# Recognition of major latex protein 146 by a minibinder

Major latex protein 146 comes from the poppy, Papaver. The site considered here combines an exposed β-strand, a nonpolar patch where that strand meets a helix, and the nearby N-terminal loop.

Target sequence: MAHTHCISGLVGKLVMESEVNCNADKYYKLYKHHEDLPSVIPHIYTSVKAVEGHGTTSGCVKEWGYILEGKPLSCKEKTTYNDETRTIHHMVVAGDLMNDYKKFDATLVVNPKSNGHGCIVKWTIDYEKMNEDSPVPFGYLACYQQITEDLSSHLCASD

Starting binder, 94 residues: STPKERLQRLIADARTDPDAARVTVDIYPNNKPDPNNVVTEEFDLPFISKIKKLFAEFRAEGISDEEIRAALEAIADEDPSKASLVEVMLAVLN

Predicted structure:
């Protein structure tokens, strides 16, 4: 029998959508202020600092410390904001992610639910692996879901 | 149960939780975005952690990654409607 499995590609896209019982603008505003995240979810984000530009202005470059699957890692990313669509694009430019990926972009979109209650939190990872040995970044997707759940819990407890 | 049977049961549960985050995966075999050459699949996010847990159990039982891959390939060969989920599981195995 011929081997029917296709070669796993280097380029891919992961999209994850989660329902969140929080107001879309409140959720977006919390995540937009990256500087607050290490205080809110320190078990995931250990540090963040703007190293070029200003924190909520598009084009700002930020250096992050974070925990992935129990391991402390760091990266730099260039942030682009669109407040009208509650969208934040993170383009990785340096750090531990570049050992596995030539491209790693993470985009958050927060959309109100049509019924007026809560929001849909959407994370998209666009990636190109450095080589075939690099994993599909499902671990980062799981991390973003944990962030989504933890920020949702924080906002609901504050209300 | 055999490794293949355990994998088949996991595949059957890939999209059964209405409360789970929904994941869509596009993988491009020609290494550029191309809607005419893409492997696309959708599943619940916990499917990934369940796959990882099952692979860890297989390895602890002495089942090699080659044996796991062969079982996955057999599933896809026997049922082409499962091929894209098998690709996802193979991506996790790597």
């Amino acid at each position: 029998m011929a081997h029917t499995h296709c070669i796993s590609g280097l380029v891919g896209k992961l999209v994850m959508e989660s329902e969140v019982n929080c107001n879309a603008d409140k959720y977006y505003k919390l995540y937009k202020h990256h500087e607050d995240l290490p205080s809110v979810i320190p078990h995931i984000y250990t540090s963040v600092k703007a190293v070029e530009g200003h924190g909520t202005t598009s084009g700002c470059v930020k250096e992050w410390g974070y925990i992935l699957e129990g391991k402390p890692l760091s990266c730099k990313e260039k942030t682009t904001y669109n407040d009208e669509t509650r969208t934040i694009h993170h383009m990785v430019v340096a750090g531990d992610l570049m050992n596995d990926y030539k491209k790693f972009d993470a985009t958050l979109v927060v959309n109100p639910k049509s019924n007026g209650h809560g929001c849909i939190v959407k994370w998209t990872i666009d990636y190109e692996k450095m080589n075939e040995d690099s994993p599909v970044p499902f671990g980062y997707l799981a991390c973003y879901q944990q962030i989504t759940e933890d920020l949702s819990s924080h906002l609901c407890a504050s209300d | 149960s055999t490794p293949k049977e355990r994998l088949q049961r996991l595949i059957a549960d890939a999209r059964t939780d209405p409360d789970a985050a929904r994941v869509t995966v596009d993988i491009y075999p020609n290494n550029k975005p191309d809607p005419n050459n893409v492997v696309t699949e959708e599943f619940d996010l916990p499917f990934i952690s369940k796959i990882k847990k099952l692979f860890a159990e297989f390895r602890a039982e002495g089942i090699s990654d080659e044996e796991i891959r062969a079982a996955l390939e057999a599933i896809a060969d026997e049922d082409p409607s499962k091929a894209s989920l098998v690709e996802v599981m193979l991506a996790v195995l790597n």

Nothing here was measured: all structures and effects on binding are computed predictions.

In the starting design, the binder's first strand pairs with the target's strand. Binder Arg22, Thr24, Asp26 and Tyr28 form backbone hydrogen bonds with target Glu17, Val15, Lys13 and Val11, respectively, while nonpolar binder side chains cover target Leu14, Met16, Phe138 and Leu141. Each variant is built on, and compared with, the best design so far, called the baseline.

## The paired strand

Y28R replaces binder Tyr28, whose ring lies against target Val11 and Gly12. The prediction is a worse binder, and tyrosine stays. Arginine keeps the backbone bond but loses the packing. Binder Asn31 also leaves target Leu10 and binder Lys52 loses its salt bridge to target Glu69, although binder Val39 reaches target Ile7. A flat ring probably covers the surface around a glycine better than a flexible, charged chain.

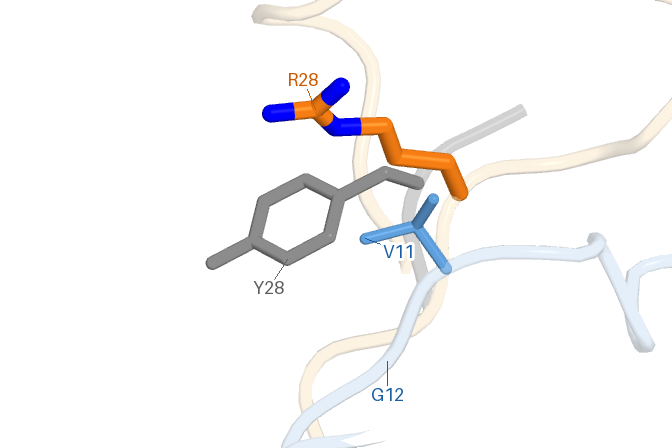
Y28R beside target Val11 and Gly12, with the old side chain in gray, the new one in orange and target residues in blue. Throughout, dashed lines are the polar contacts of just the one model drawn; the text follows the consensus of the predictions, so the two can differ.

R22F and I48A alter binder Arg22, paired with target Glu17, and binder Ile48, which rests on target Phe138 from the second helix. This variant's predicted engagement with the target fades, and it is set aside. Phe22 loses the backbone bond, and binder Val23 parts from target Met16, while Ala48 still touches Phe138. Either a frayed strand end or thinner coverage of the ring could be responsible.

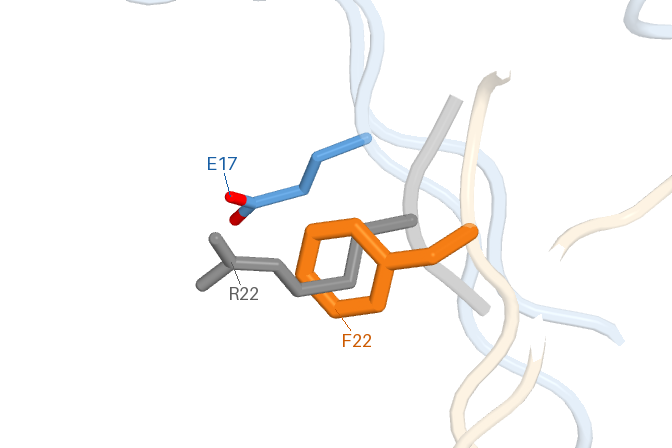
R22F beside target Glu17.

R22N changes the same strand position, together with D77Y at a third-helix residue that touches target Met1. Once both are made, the binder is expected to grip more loosely than the baseline, so neither is kept. Asn22 retains the pairing and adds a hydrogen bond to the Glu17 backbone, but Tyr77 finds no lasting partner, and binder Ala21 and Leu45 both leave target Met16. The added bond apparently cannot repay the lost packing.

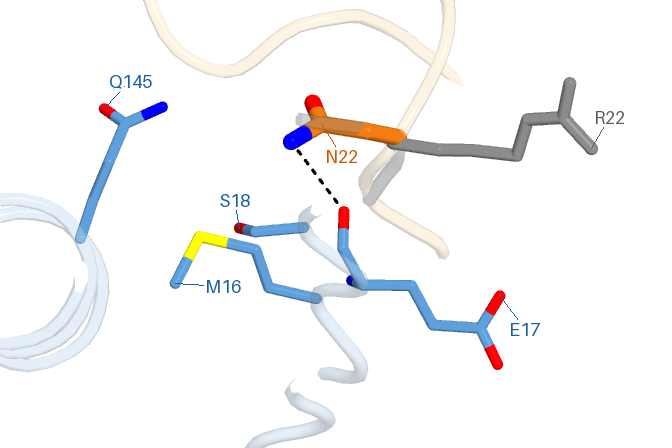
R22N with target Met16, Glu17, Ser18 and Gln145.

## The nonpolar patch

I48L exchanges binder Ile48, on target Phe138, for its isomer. The result is a better binder in the model, and it becomes the baseline. Leu48 meets the same ring, while the binder loses contacts from Val23 to target Met16, Phe43 to target Phe138 and Lys52 to target Glu69. The contacts therefore do not explain the gain. Leucine branches farther from the backbone and generally suits a helix better, which may help.

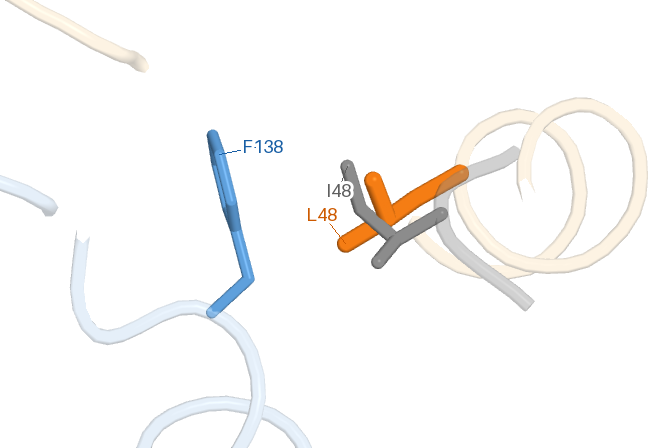
I48L against target Phe138.

V23L and T24S modify neighbors in the binder's strand: Val23 touches target Leu141, and Thr24 pairs with target Val15. Modelled engagement weakens, so the baseline stands. Both interactions survive and Leu23 also reaches target Met16, but binder Asn94 loses its hydrogen bond to the backbone of target Glu132. Each substitution removes a β-branched residue, a type that favors extended strands, and this may cost more than the added contact returns.

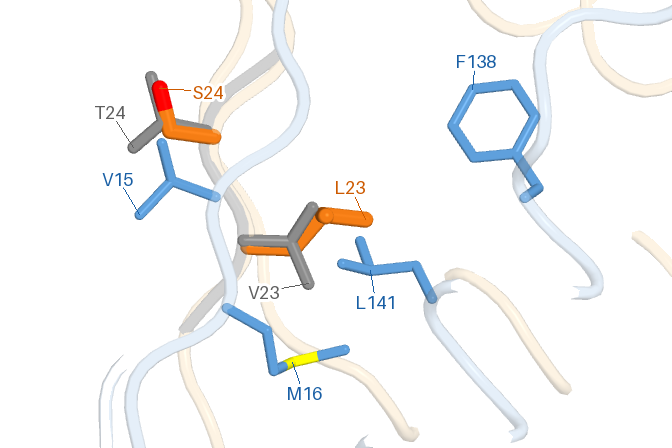
V23L and T24S with target Val15, Met16, Phe138 and Leu141.

L45I and L48M replace two leucines of the binder's second helix, which contact target Gln145 and Phe138, respectively. With these in place, the predicted grip is far looser than the baseline's, and both leucines are retained. The contacts persist, and Ile45 even adds target Met16, so they offer little explanation. A β-branched residue in the helix and a more flexible chain on the ring are both plausible liabilities.

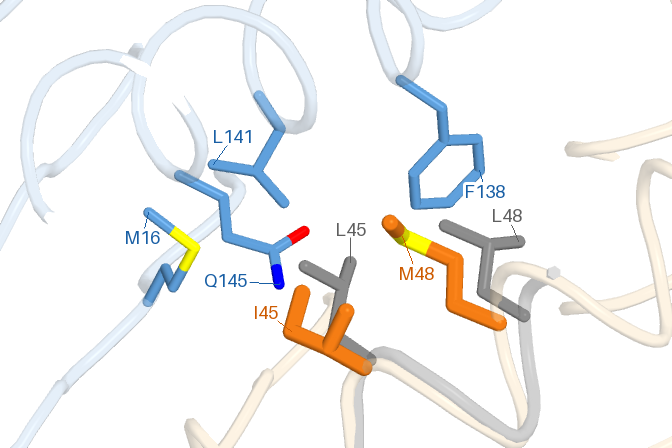
L45I and L48M with target Met16, Phe138, Leu141 and Gln145.

## The strand ends and surrounding loops

A14K puts a charge at binder Ala14, a loop residue without a stable target contact. No change in binding is predicted, and alanine stays. Lysine finds no partner either, presumably because the position lies too far from the target.

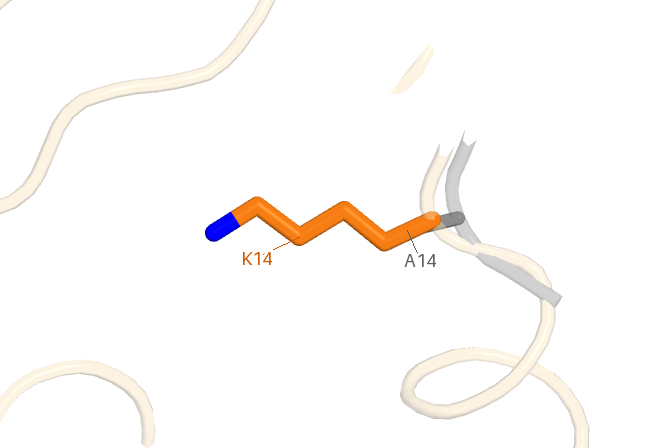
A14K, with no target residue near enough to be drawn.

R22V and R69L remove two binder arginines, the first paired with target Glu17 and the second, in the third helix, lacking a regular partner. Computed engagement declines, and the variant is dropped. Val22 keeps the backbone bond, Leu69 meets target His3, and the salt bridge from binder Lys52 returns, while binder Asn94 releases target Glu132. Losing positive charge near an acidic target residue such as Glu17 might matter, but the contacts give no clear cause.

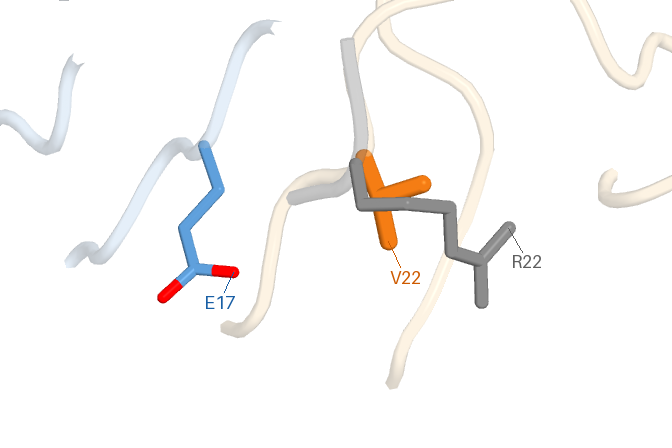
R22V beside target Glu17.

K32T shortens binder Lys32, a loop residue that only grazes target Val11. After this substitution the binder is expected to hold about as tightly as the baseline, which is retained. Thr32 makes no consistent contact, suggesting that the lysine's glancing touch contributes little.

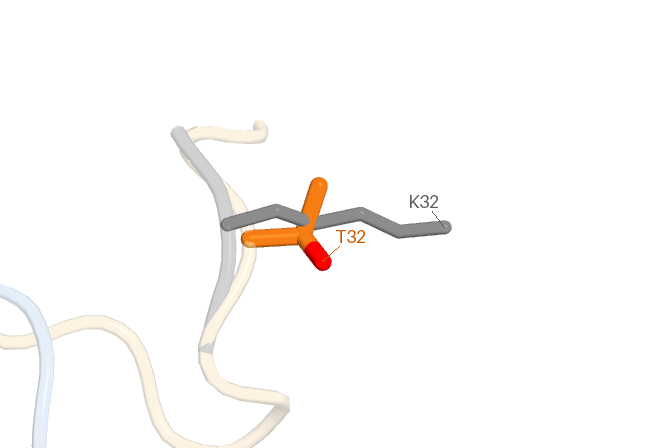
K32T, with no target residue within drawing range.

R22H and N31V act at opposite ends of the binder's strand, where Arg22 pairs with target Glu17 and Asn31 both packs against target Leu10 and bonds to its backbone. Predicted binding is essentially unchanged, and neither is adopted. His22 preserves the pairing, whereas Val31 gives up Leu10 and merely brushes target Ser8 and Gly9. Binder Tyr28 loses target Gly12, and binder Ala21 gains target Gln145. The Leu10 contacts appear dispensable, unless other changes offset their loss.

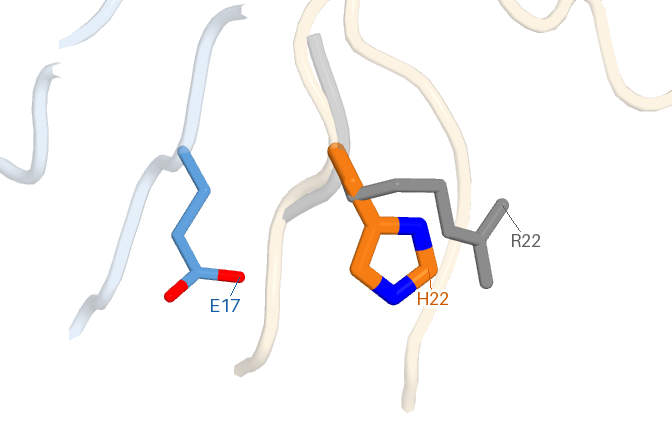
R22H beside target Glu17.

T16I and I27L change binder Thr16, a loop residue with no persistent target contact, and binder Ile27, which lies on target Gly9. The variant's predicted engagement intensifies, and both substitutions join Leu48 in the baseline. Ile16 remains off the interface, and Leu27 only skims target Val11 and Tyr127, so the contacts do not account for the improvement. A better nonpolar fit or an effect within the binder is possible, but neither substitution can be credited alone.

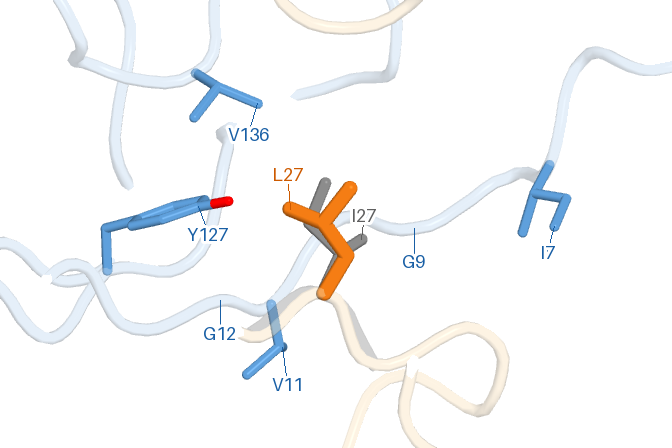
I27L among target Ile7, Gly9, Val11, Gly12, Tyr127 and Val136.

E87A trims binder Glu87, a fourth-helix residue that now leans on Ile7 in the target's N-terminal loop. Once it is made, the modelled grip is about as tight as before, and glutamate stays. Ala87 scarcely reaches Ile7, so this peripheral packing seems to add little.

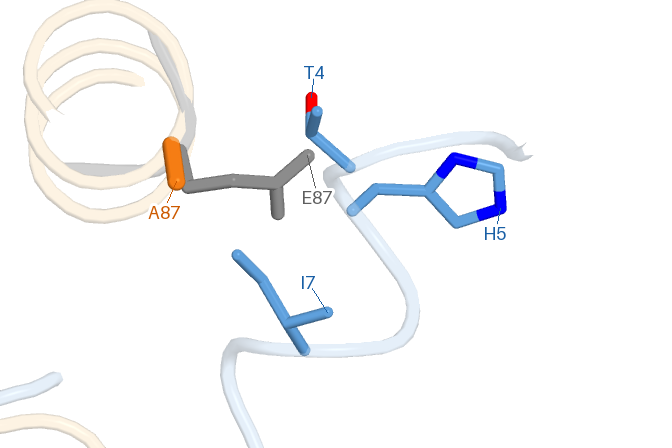
E87A near target Thr4, His5 and Ile7.

## The surface around target Met16 and Leu141

A21N and L27D introduce polar groups at binder Ala21, which sits on target Met16, and binder Leu27, in light contact with target Val11 and Tyr127. The prediction is a much worse binder, and the pair is rejected. Asn21 trades Met16 for hydrogen bonds to target Ser18 and Gln145, while Asp27 lies loosely by target Gly9 and Val11. A carboxylate in these largely nonpolar surroundings may shed water without compensation, though the lost Met16 packing could also contribute.

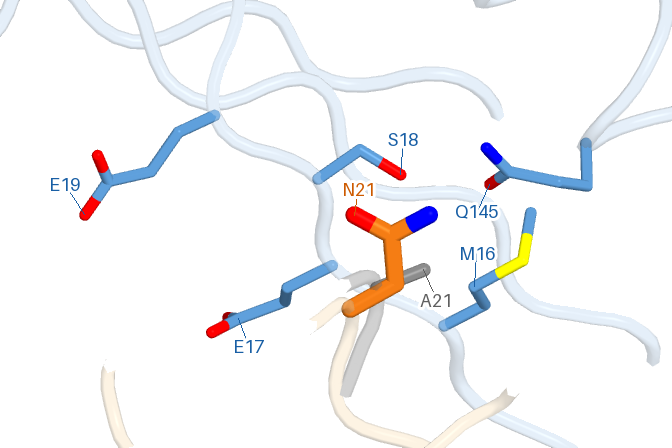
A21N with target Met16, Glu17, Ser18, Glu19 and Gln145.

V23T places a hydroxyl where binder Val23 touches target Leu141, and L48I restores the binder's original residue against target Phe138. Computed engagement falls sharply, leaving the baseline in place. Ile48 still meets the ring, but Thr23 makes only faint contact with target Val15, Met16 and Leu141. Isoleucine has already fared worse than leucine at position 48, and threonine probably adds a penalty by bringing polarity into a greasy patch, despite its valine-like shape.

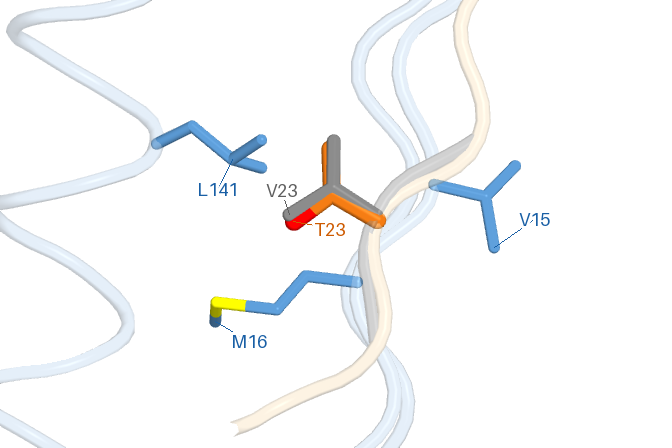
V23T with target Val15, Met16 and Leu141.

V23Y and A91F install aromatic rings at binder Val23, on target Leu141, and binder Ala91, just within reach of target Val136 and Phe138. With both present, the binder is predicted to hold far more loosely, and neither is carried forward. Tyr23 contacts target Met16, Leu141 and Gln145, hydrogen bonding to the last, and Phe91 covers target Phe138 and Gly139. However, binder Ala21 and Leu45 lose their packing, and binder Asp19 approaches the like-charged target Glu19. The larger rings probably win their contacts by displacing their neighbors.

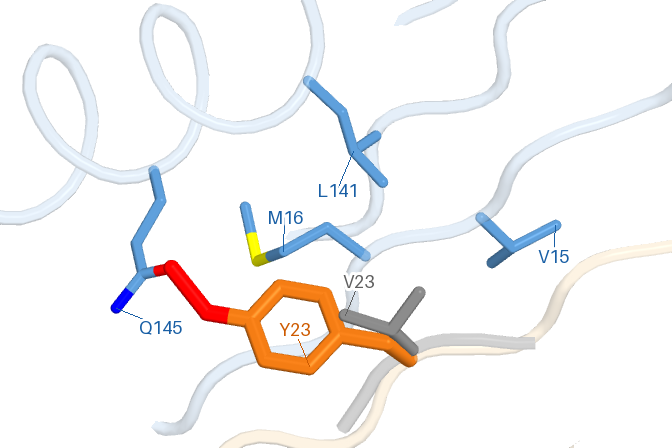
V23Y with target Val15, Met16, Leu141 and Gln145.

## The outer helices and the strand's opposite face

Q8E and K53A alter charges on the binder's first and second helices, where neither Gln8 nor Lys53 has a steady target partner. The model shows no real change in binding, and the baseline is kept. The new residues also stay clear of the target, which probably explains the tolerance.

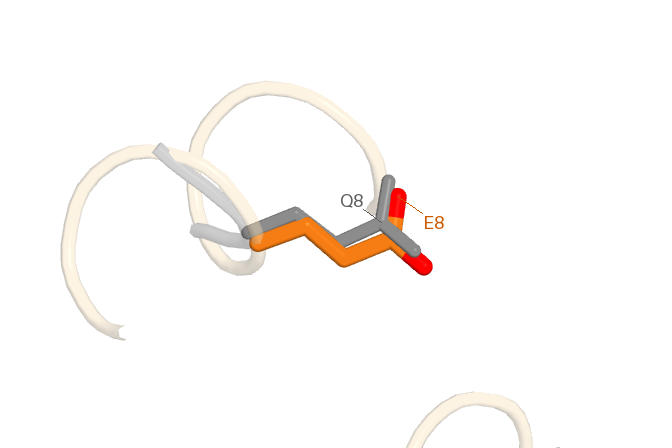
Q8E, with no target residue close enough to appear.

D26W and R69N replace binder Asp26, paired with target Lys13, and binder Arg69, which in this baseline touches target His3. Predicted engagement remains steady, and the pair is not adopted. Trp26 keeps the backbone bond and lies across target Lys13 and Val15, while Asn69 leaves His3 and only grazes target His5. Gain and loss may cancel, or both may be unimportant.

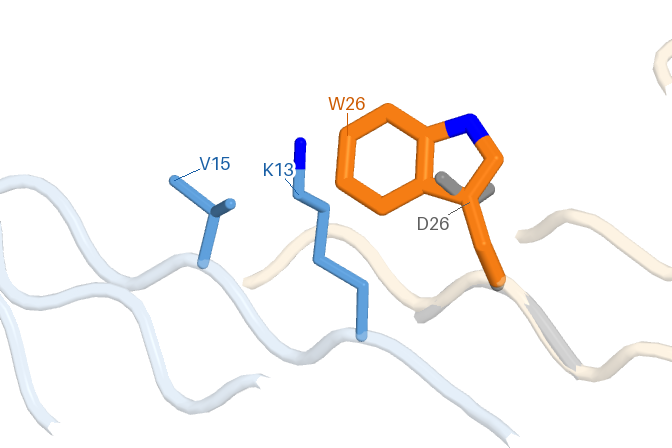
D26W over target Lys13 and Val15.

## The interface as a whole

The best design carries T16I, I27L and I48L. It is predicted to bind better than the starting design, and its interface is modelled with confidence.

Final sequence: STPKERLQRLIADARIDPDAARVTVDLYPNNKPDPNNVVTEEFDLPFLSKIKKLFAEFRAEGISDEEIRAALEAIADEDPSKASLVEVMLAVLN

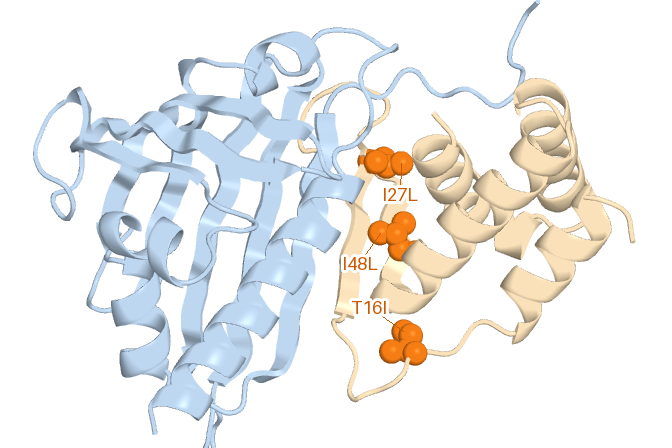
The final complex, with the target in pale blue, the binder in pale orange and the side chains changed by T16I, I27L and I48L as orange spheres.

The predictions favor a binder whose residues 22, 24, 26 and 28 pair through the backbone with the target strand from Glu17 to Val11. Tyrosine is preferred to arginine at binder position 28, where it covers target Val11 and Gly12. No variant replacing binder Arg22 improves on it, although the one carrying histidine is tolerated.

Beside the strand, the predictions favor nonpolar binder side chains of modest size: Ala21 on target Met16, Val23 on Leu141, Val25 on Leu14 and Phe138, Leu45 on Met16 and Gln145, and Leu48 and Val92 on Phe138. Leu48 is the only improvement traced to a single substitution, while Ile16 and Leu27 are favored as a pair. Binder positions 8, 14, 32, 53 and 87 tolerate the changes tried.

The changes to avoid, all inferred from paired substitutions, are polar groups at binder positions 21, 23 and 27, bulky rings at 23 and 91, and replacement of the leucines at 45 and 48. In these models, extra contacts and hydrogen bonds bring no advantage when they disturb the existing nonpolar fit.